The target is an IrrE N-terminal-like domain-containing protein.

Target sequence: MDKIKVHKIVNEIKERYAIIGPSVNPIDIANELSINVYEVDNLNANGEKVSGAISHNDGDIDIYVNAQDTNERKKFTIAHELGHYFLDHLNKNPKMVDLLFRDDNHNLAKEEKEADEFAGCILMDEKEIRNRYKKATSIGMTEDTKISILANIFNVSKPAMYTRLKNLELIKS

Starting binder sequence: MTIKEKYKELFKKVSELAKKRDFKKAQKFKKENGFSVGAAVRLNKPATDEDVYALVDNKLLSFDEYIKKLKEEEEKQ

Predicted starting complex, target first:
């Protein structure tokens, strides 16, 4: 994963689209790009159920999310698929649905990690996280309470916030 | 009732539930009726259409396209 490239692109996008947290709605970004987002109640790739997909077909970009997922999960999925778009992962042309595990080489695994990093950075701004985590710690909150409160403030799942805090080295692995 | 008429009716019901975003009821209805066709509903506000698309073989089909596909499959039998 090229973290420096991802963070540079995220910062450019936050400026370009005037993204202000803590709760970021990736649908607003998709609208600015004229990218359609669909809820699908039977989203499968190669016979396996998936949370999301992005397609590039004759210049049209569409994002699909699993309708059965929670709203917080859908939010992360949309941000993840936008990561593929912004990080230029769709240059390898063009099935209707470009799904996470369709390509079995290590470049796909790198691209998935980059899209996850993009989603985390867009939805859970590092400065906002650090400031709020520091305040919660100073009040004596337990680790579980800090994770729960931050997940609520940023409107993301607890597992997503837990992963973000680990990646920022605010909690131990 | 023909196979086409049965599946048209099933997809109509799934479409009604999907338009309401009631995907839990839609999934239950599909399971109870042995119906596996995916429904796709646009989420973006400017394009929040009442139309529901069928997701078949990773391709979005309008209602009319889906019905045409069913006719073609039936005629090949």

Every structure and every effect on binding described here is a computational prediction, not a measurement.

What happens when the starting binder takes two lysines in its first strand, Ala39→Lys and Val41→Lys?

Result: The pair is strongly disfavored by the calculation, so the starting design remains the reference, the best design so far. In that design, binder Ala39 and Val41 pair backbone to backbone with target Asp41 and Glu39. Lysines might seem to suit these acidic partners, yet the variant cannot be placed reliably on the target. Long, charged side chains may disturb the strand pairing.

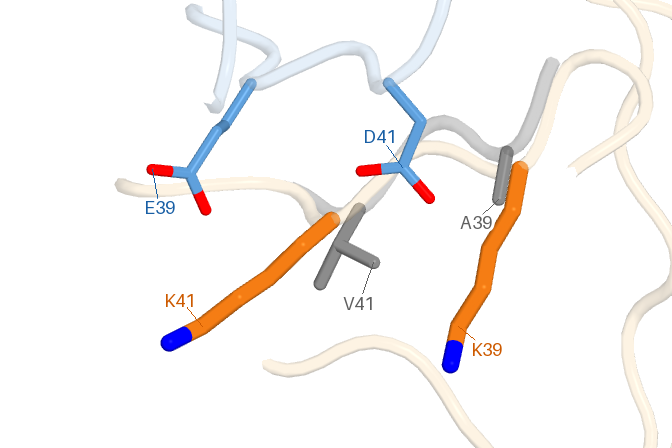
Ala39→Lys and Val41→Lys beside target Glu39 and Asp41, with old side chains gray, new ones orange and target residues blue. In every panel, a dashed line is a polar contact in that particular model; a bond that most other predictions lack is treated as absent in the text.

How does the binder fare with Phe23→Trp in its second helix and Ala40→Leu in its first strand?

Result: These changes are predicted to be harmful and are not kept. In the reference, binder Phe23 rests against target Glu39, Asp41 and Ala67, while binder Ala40 only grazes target residues 38 to 40. The variant has no dependable bound arrangement. Either larger side chain could crowd the interface, and this trial cannot separate them.

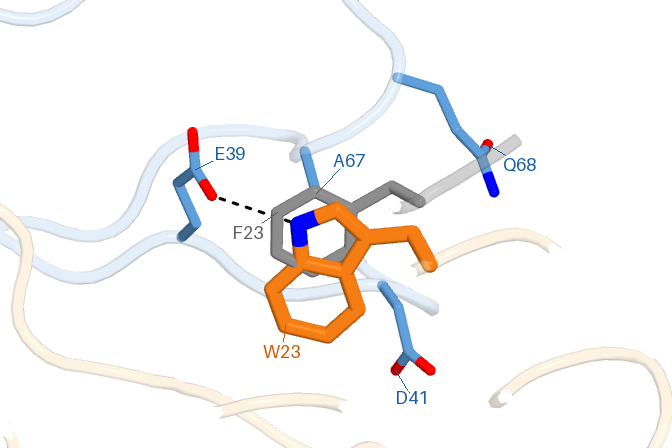
Phe23→Trp near target Glu39, Asp41, Ala67 and Gln68.

What comes of Gln27→Asn in the second helix together with Arg42→Glu in the first strand?

Result: The calculation favors this variant, which becomes the reference. Binder Gln27 hardly reaches the target, whereas the shorter Asn27 lies against target Asp41 and hydrogen-bonds to its backbone. Binder Glu42 still leans on target Tyr38 but lacks the arginine's hydrogen bond, and binder Asn44 loses its bonds to the backbone of target Ile35 and Val37. The new contact at position 27 may outweigh these losses, though neither change is tested alone.

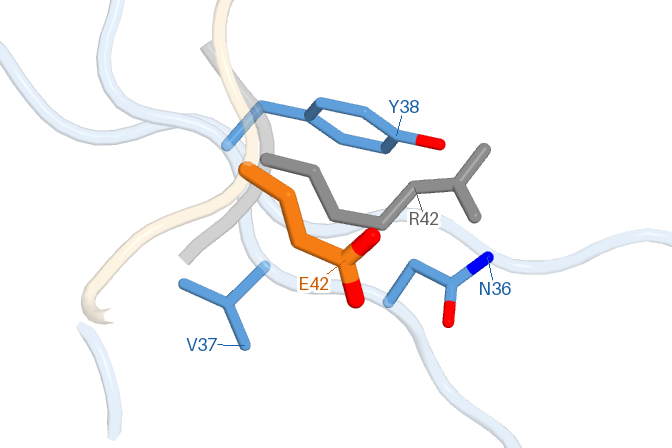
Arg42→Glu beside target Asn36, Val37 and Tyr38.

And if Gly38→Ala and Ala39→Ile are made where a binder loop enters the first strand?

Result: The pair is predicted to be beneficial, and both changes are carried forward. Binder Ile39 keeps the backbone hydrogen bonds to target Asp41 and adds packing against it. Binder Ala38, like the glycine, only brushes target Val40, Asp41 and Asn42. Isoleucine suits strands and alanine is less flexible than glycine, so together they may steady this segment.

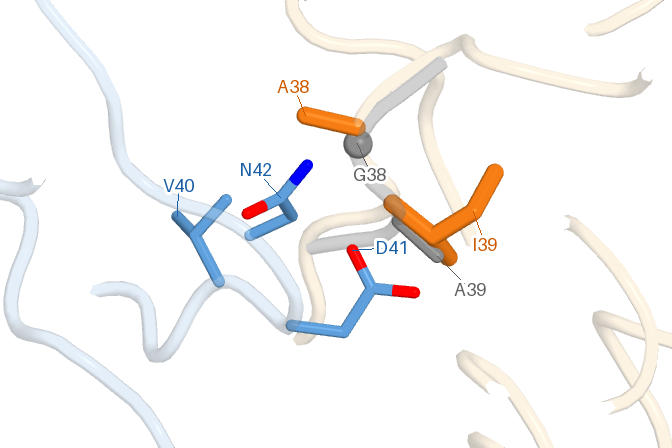
Gly38→Ala and Ala39→Ile alongside target Val40, Asp41 and Asn42.

What is the effect of Ala26→Met in the second helix with Leu43→His just past the first strand?

Result: It is predicted to be severely deleterious, and the reference stands. Binder Ala26 scarcely meets target Asp41, but binder Leu43 nestles against target Ile27, Val37 and Glu39 and pairs with the backbone of Val37. No trustworthy complex emerges for the variant. A polar ring probably fits this largely hydrophobic patch poorly, although the methionine may contribute.

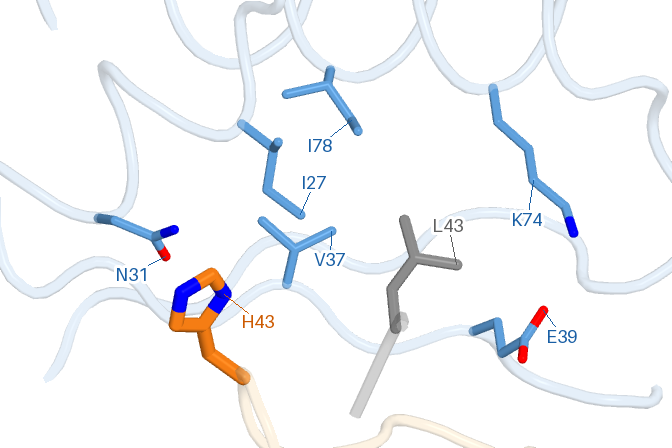
Leu43→His, overlaid on the reference pose, near target Ile27, Val37, Glu39 and Ile78.

How do Phe29→Leu in the second helix and Ile39→Val in the first strand compare with the reference?

Result: They are predicted to be neutral and are not adopted. Neither side chain at binder position 29 makes a lasting target contact. Binder Val39 retains the backbone bonds to target Asp41 but gives up the packing, and binder Glu42 loses contact with target Asn36. Those two packing contacts therefore appear dispensable.

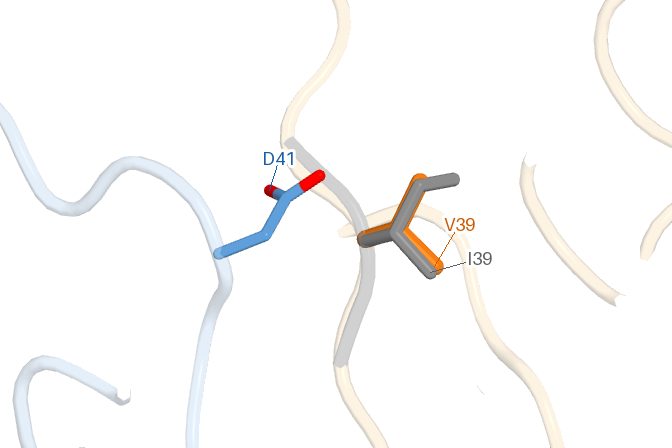
Ile39→Val next to target Asp41.

What if two binder leucines are replaced, with Leu43→Val in the loop and Leu60→Phe in the third strand?

Result: The calculation heavily disfavors the combination, which is set aside. In the reference, binder Leu43 covers target Ile27 and Val37, and binder Leu60 sits against target Tyr38 and Tyr64. The variant's position on the target is uncertain. Valine may be too short for the first patch, or phenylalanine too bulky for the second.

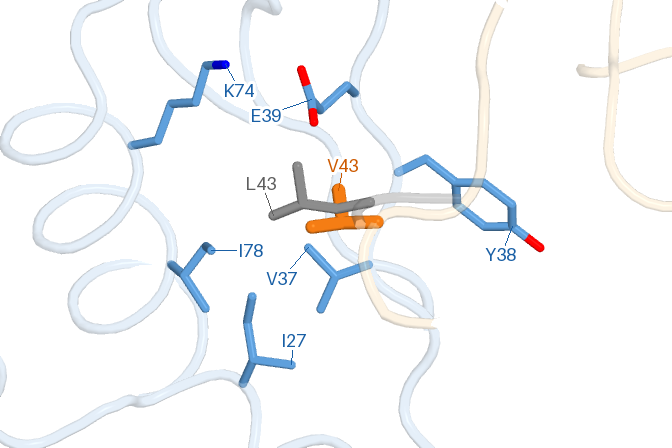
Leu43→Val among target Ile27, Val37, Glu39 and Ile78.

Where do Val41→Ile in the first strand and Asn58→Leu in a later loop leave the design?

Result: They are predicted to be very harmful, so the reference is unchanged. Binder Val41 pairs with the backbone of target Glu39, and the backbone of binder Asn58 bonds to target Asn57. The variant yields no reliable complex. Both new residues could in principle make the same backbone bonds, so these contacts do not explain the loss.

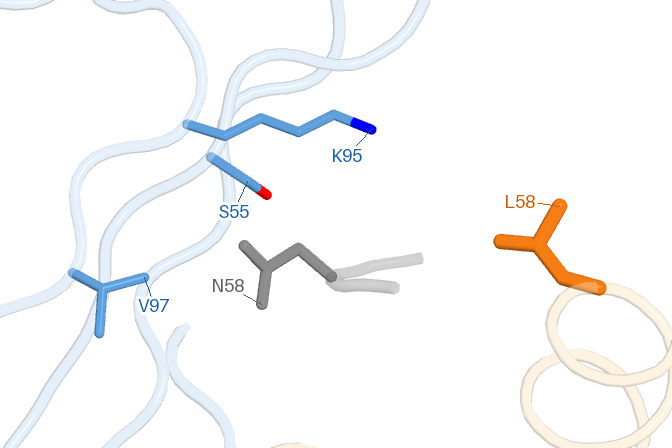
Asn58→Leu, overlaid on the reference pose, near target Ser55, Lys95 and Val97.

What follows from Ala38→Ser in the loop and Ala40→Gln in the first strand?

Result: This variant is strongly disfavored by the calculation and is dropped. Binder Ala38 has only glancing contacts in the reference, while binder Ala40 lies against target Tyr38. With the changes, no convincing docking is found. Both trials that enlarge position 40 lose ground, which suggests limited room there, though each includes a second change.

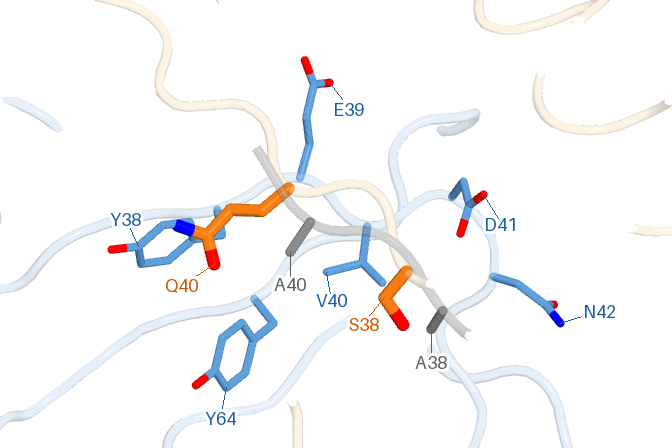
Ala38→Ser and Ala40→Gln, overlaid on the reference pose, near target Tyr38, Val40 and Asn42.

How does the design respond to Ala38→Leu and Leu43→Tyr, at either end of the first strand?

Result: The pair is predicted to be deleterious and is not retained. Binder Leu38 now presses on target Val40 and Asn42, and binder Tyr43 keeps the leucine's contacts while reaching target Lys74 and Ile78. However, binder Asn27, Ala40 and Glu42 lose their packing on target Asp41, Tyr38 and Asn36, respectively. Bulk at the ends may loosen the fit in between.

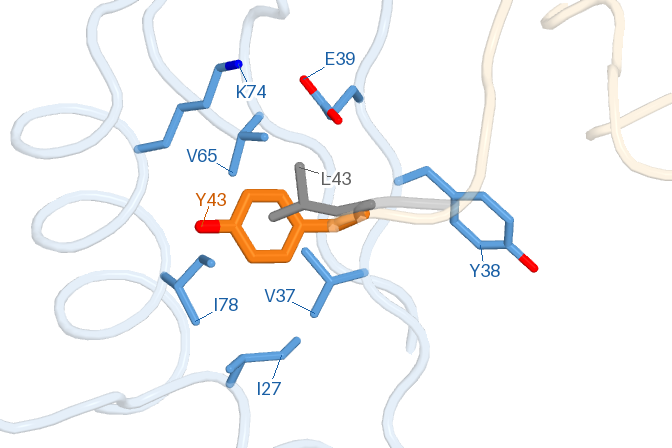
Leu43→Tyr with target Ile27, Val37, Lys74 and Ile78.

What about two asparagines, Lys30→Asn in the second helix and Ile39→Asn in the first strand?

Result: A large harmful effect is predicted, and the reference holds. Binder Lys30 forms a salt bridge with target Asp41, which the short, neutral Asn30 hardly reaches. Binder Asn27 also loses its hold on that aspartate. Since binder Asn39 preserves the isoleucine's contacts, the weakened grip from the helix is a likely cause, though asparagine is also a poorer strand former.

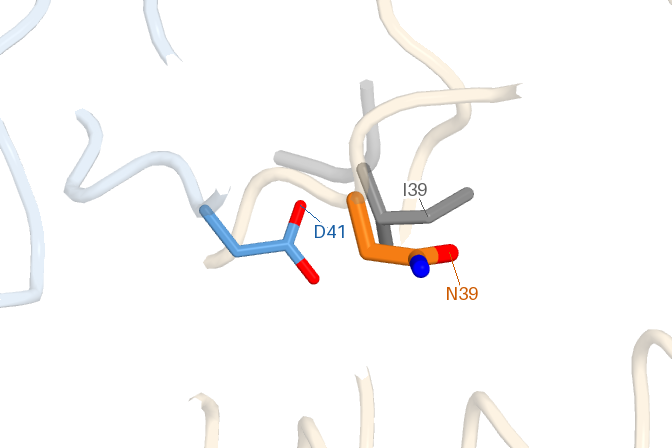
Ile39→Asn beside target Asp41.

How are Lys59→Arg and Leu60→Tyr, neighbors in the third strand, received?

Result: The calculation disfavors them by a wide margin, and neither is kept. Binder Lys59 merely skims target Asn57, whereas binder Leu60 fits against target Tyr38 and Tyr64. As in the trial containing Phe60, the variant has no well-defined placement, hinting that an aromatic ring fits these tyrosines less well than leucine.

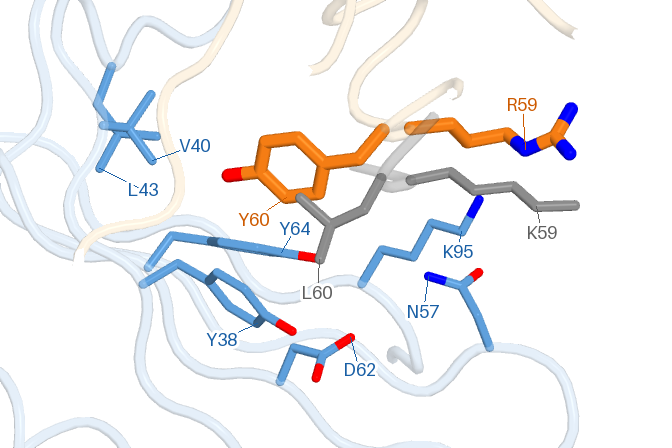
Lys59→Arg and Leu60→Tyr, overlaid on the reference pose, near target Tyr38, Asn57 and Tyr64.

What do Phe23→Trp and Lys30→His do together in the second helix?

Result: They are predicted to be helpful, giving a new reference. Binder Trp23 keeps the packing on target Glu39, Asp41 and Ala67, and adds a hydrogen bond to Glu39 and a backbone bond to target Gln68. Unlike phenylalanine, tryptophan has a ring NH to offer a carboxylate. Binder His30 replaces the salt bridge to target Asp41 with a hydrogen bond and touches target Asn42.

Elsewhere, binder Ser36 gains a backbone bond to target Asn42 and binder Ala40 meets target Val40, while binder Asn27 loses its contacts with target Asp41 and binder Ile39 loses one bond to it. The outcome suggests that Ala40→Leu was the liability in the earlier Trp23 trial, although the surrounding sequence differs.

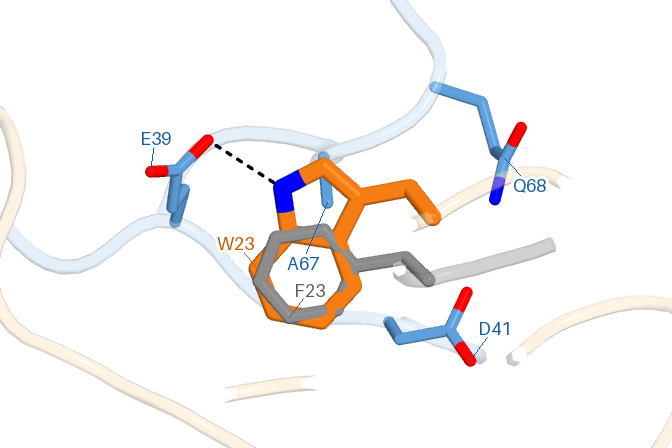
Phe23→Trp with target Glu39, Asp41, Ala67 and Gln68.

What happens with Phe35→Leu and Ala38→Leu in the loop before the first strand?

Result: The changes are predicted to be highly deleterious and are discarded. Binder Leu35 loses the phenylalanine's faint contact with target Asn42. Binder Leu38 settles against that asparagine, but the recently gained contacts of binder Ser36 and Ala40 disappear. As before, leucine at position 38 may displace its neighbors.

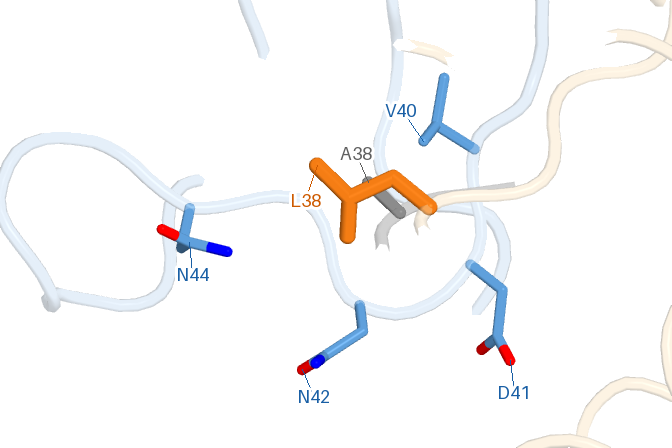
Ala38→Leu near target Val40, Asp41 and Asn42.

How does Ala38→His in that loop fare alongside Leu55→Met in the second strand?

Result: The pair is sharply disfavored by the calculation, leaving the reference in place. Binder His38 gains hydrogen bonds and packing with target Asp41 and Asn42, and binder Met55 contacts target Val40 and Tyr64 just as leucine does. The contacts do not account for this outcome, a reminder that added interactions need not improve predicted binding.

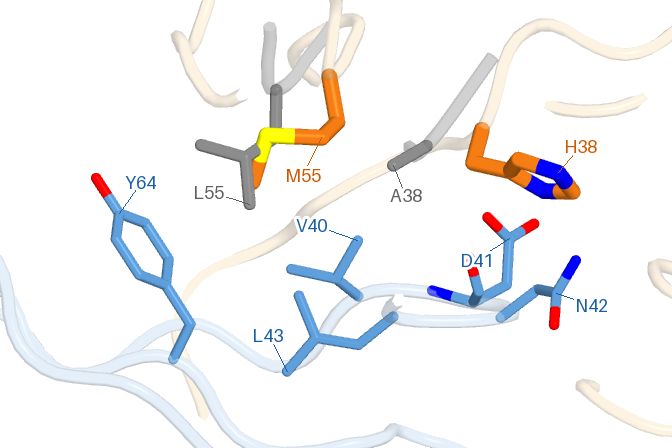
Ala38→His and Leu55→Met with target Val40, Asp41, Asn42 and Tyr64.

What is the outcome of Val41→Lys in the first strand and Leu55→Val in the second?

Result: Together they are predicted to be very harmful, and the reference stays. Binder Lys41 keeps the backbone pairing with target Glu39 but loses valine's packing and forms no salt bridge. The shorter binder Val55 leaves target Tyr64 and only grazes target Val40. Binder Ser36, Ala40 and Asn58 also lose contacts, suggesting a broadly loosened fit.

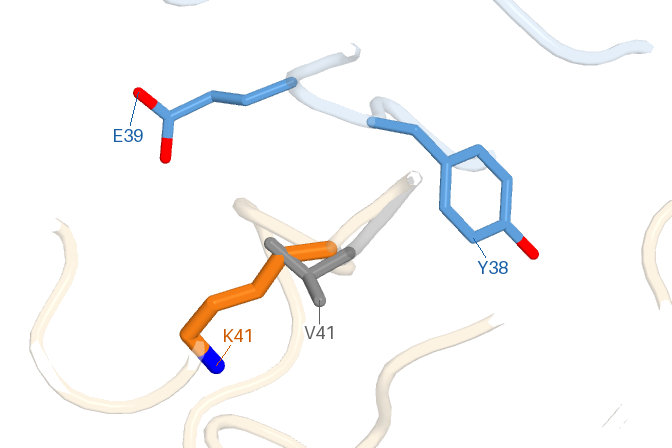
Val41→Lys beside target Tyr38 and Glu39.

Which design ranks best overall?

It carries Phe23→Trp, Gln27→Asn, Lys30→His, Gly38→Ala, Ala39→Ile and Arg42→Glu. The calculation strongly favors it over the starting binder and predicts its interface with confidence.

Final sequence: MTIKEKYKELFKKVSELAKKRDWKKANKFHKENGFSVAIAVELNKPATDEDVYALVDNKLLSFDEYIKKLKEEEEKQ

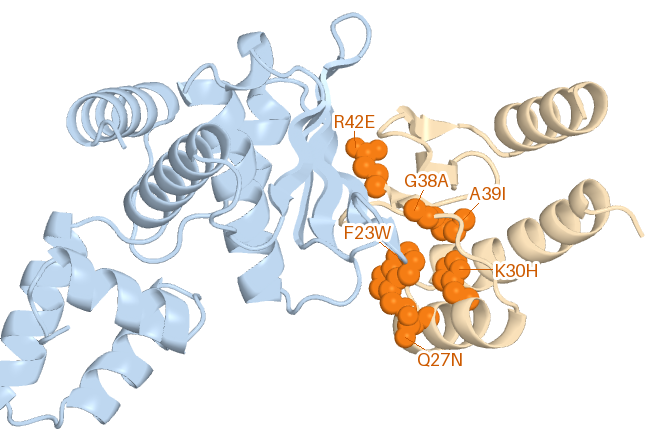
The whole final complex, with the target pale blue, the binder pale orange and side chains that differ from the start as orange spheres.

What does this target want from a binder?

The predictions favor a binder whose positions 39, 41 and 43 pair backbone to backbone with target Asp41, Glu39 and Val37. Isoleucine or valine suits position 39, valine suits 41, and leucine suits 43, where it covers target Ile27. Binder leucines at 55 and 60 are preferred against target Tyr38, Val40 and Tyr64, as are small alanines at binder positions 38 and 40. Target Glu39 and Asp41 are best met from outside the strand, by a salt bridge from binder Arg21 and hydrogen-bonding rings at 23 and 30.

The calculation disfavors variants with lysine in the pairing strand, side chains larger than alanine at 38 or 40, aromatics at 60, replacements for Leu43, or a residue at 30 too short to engage target Asp41. Because every trial combines two changes, these single-position preferences remain inferences.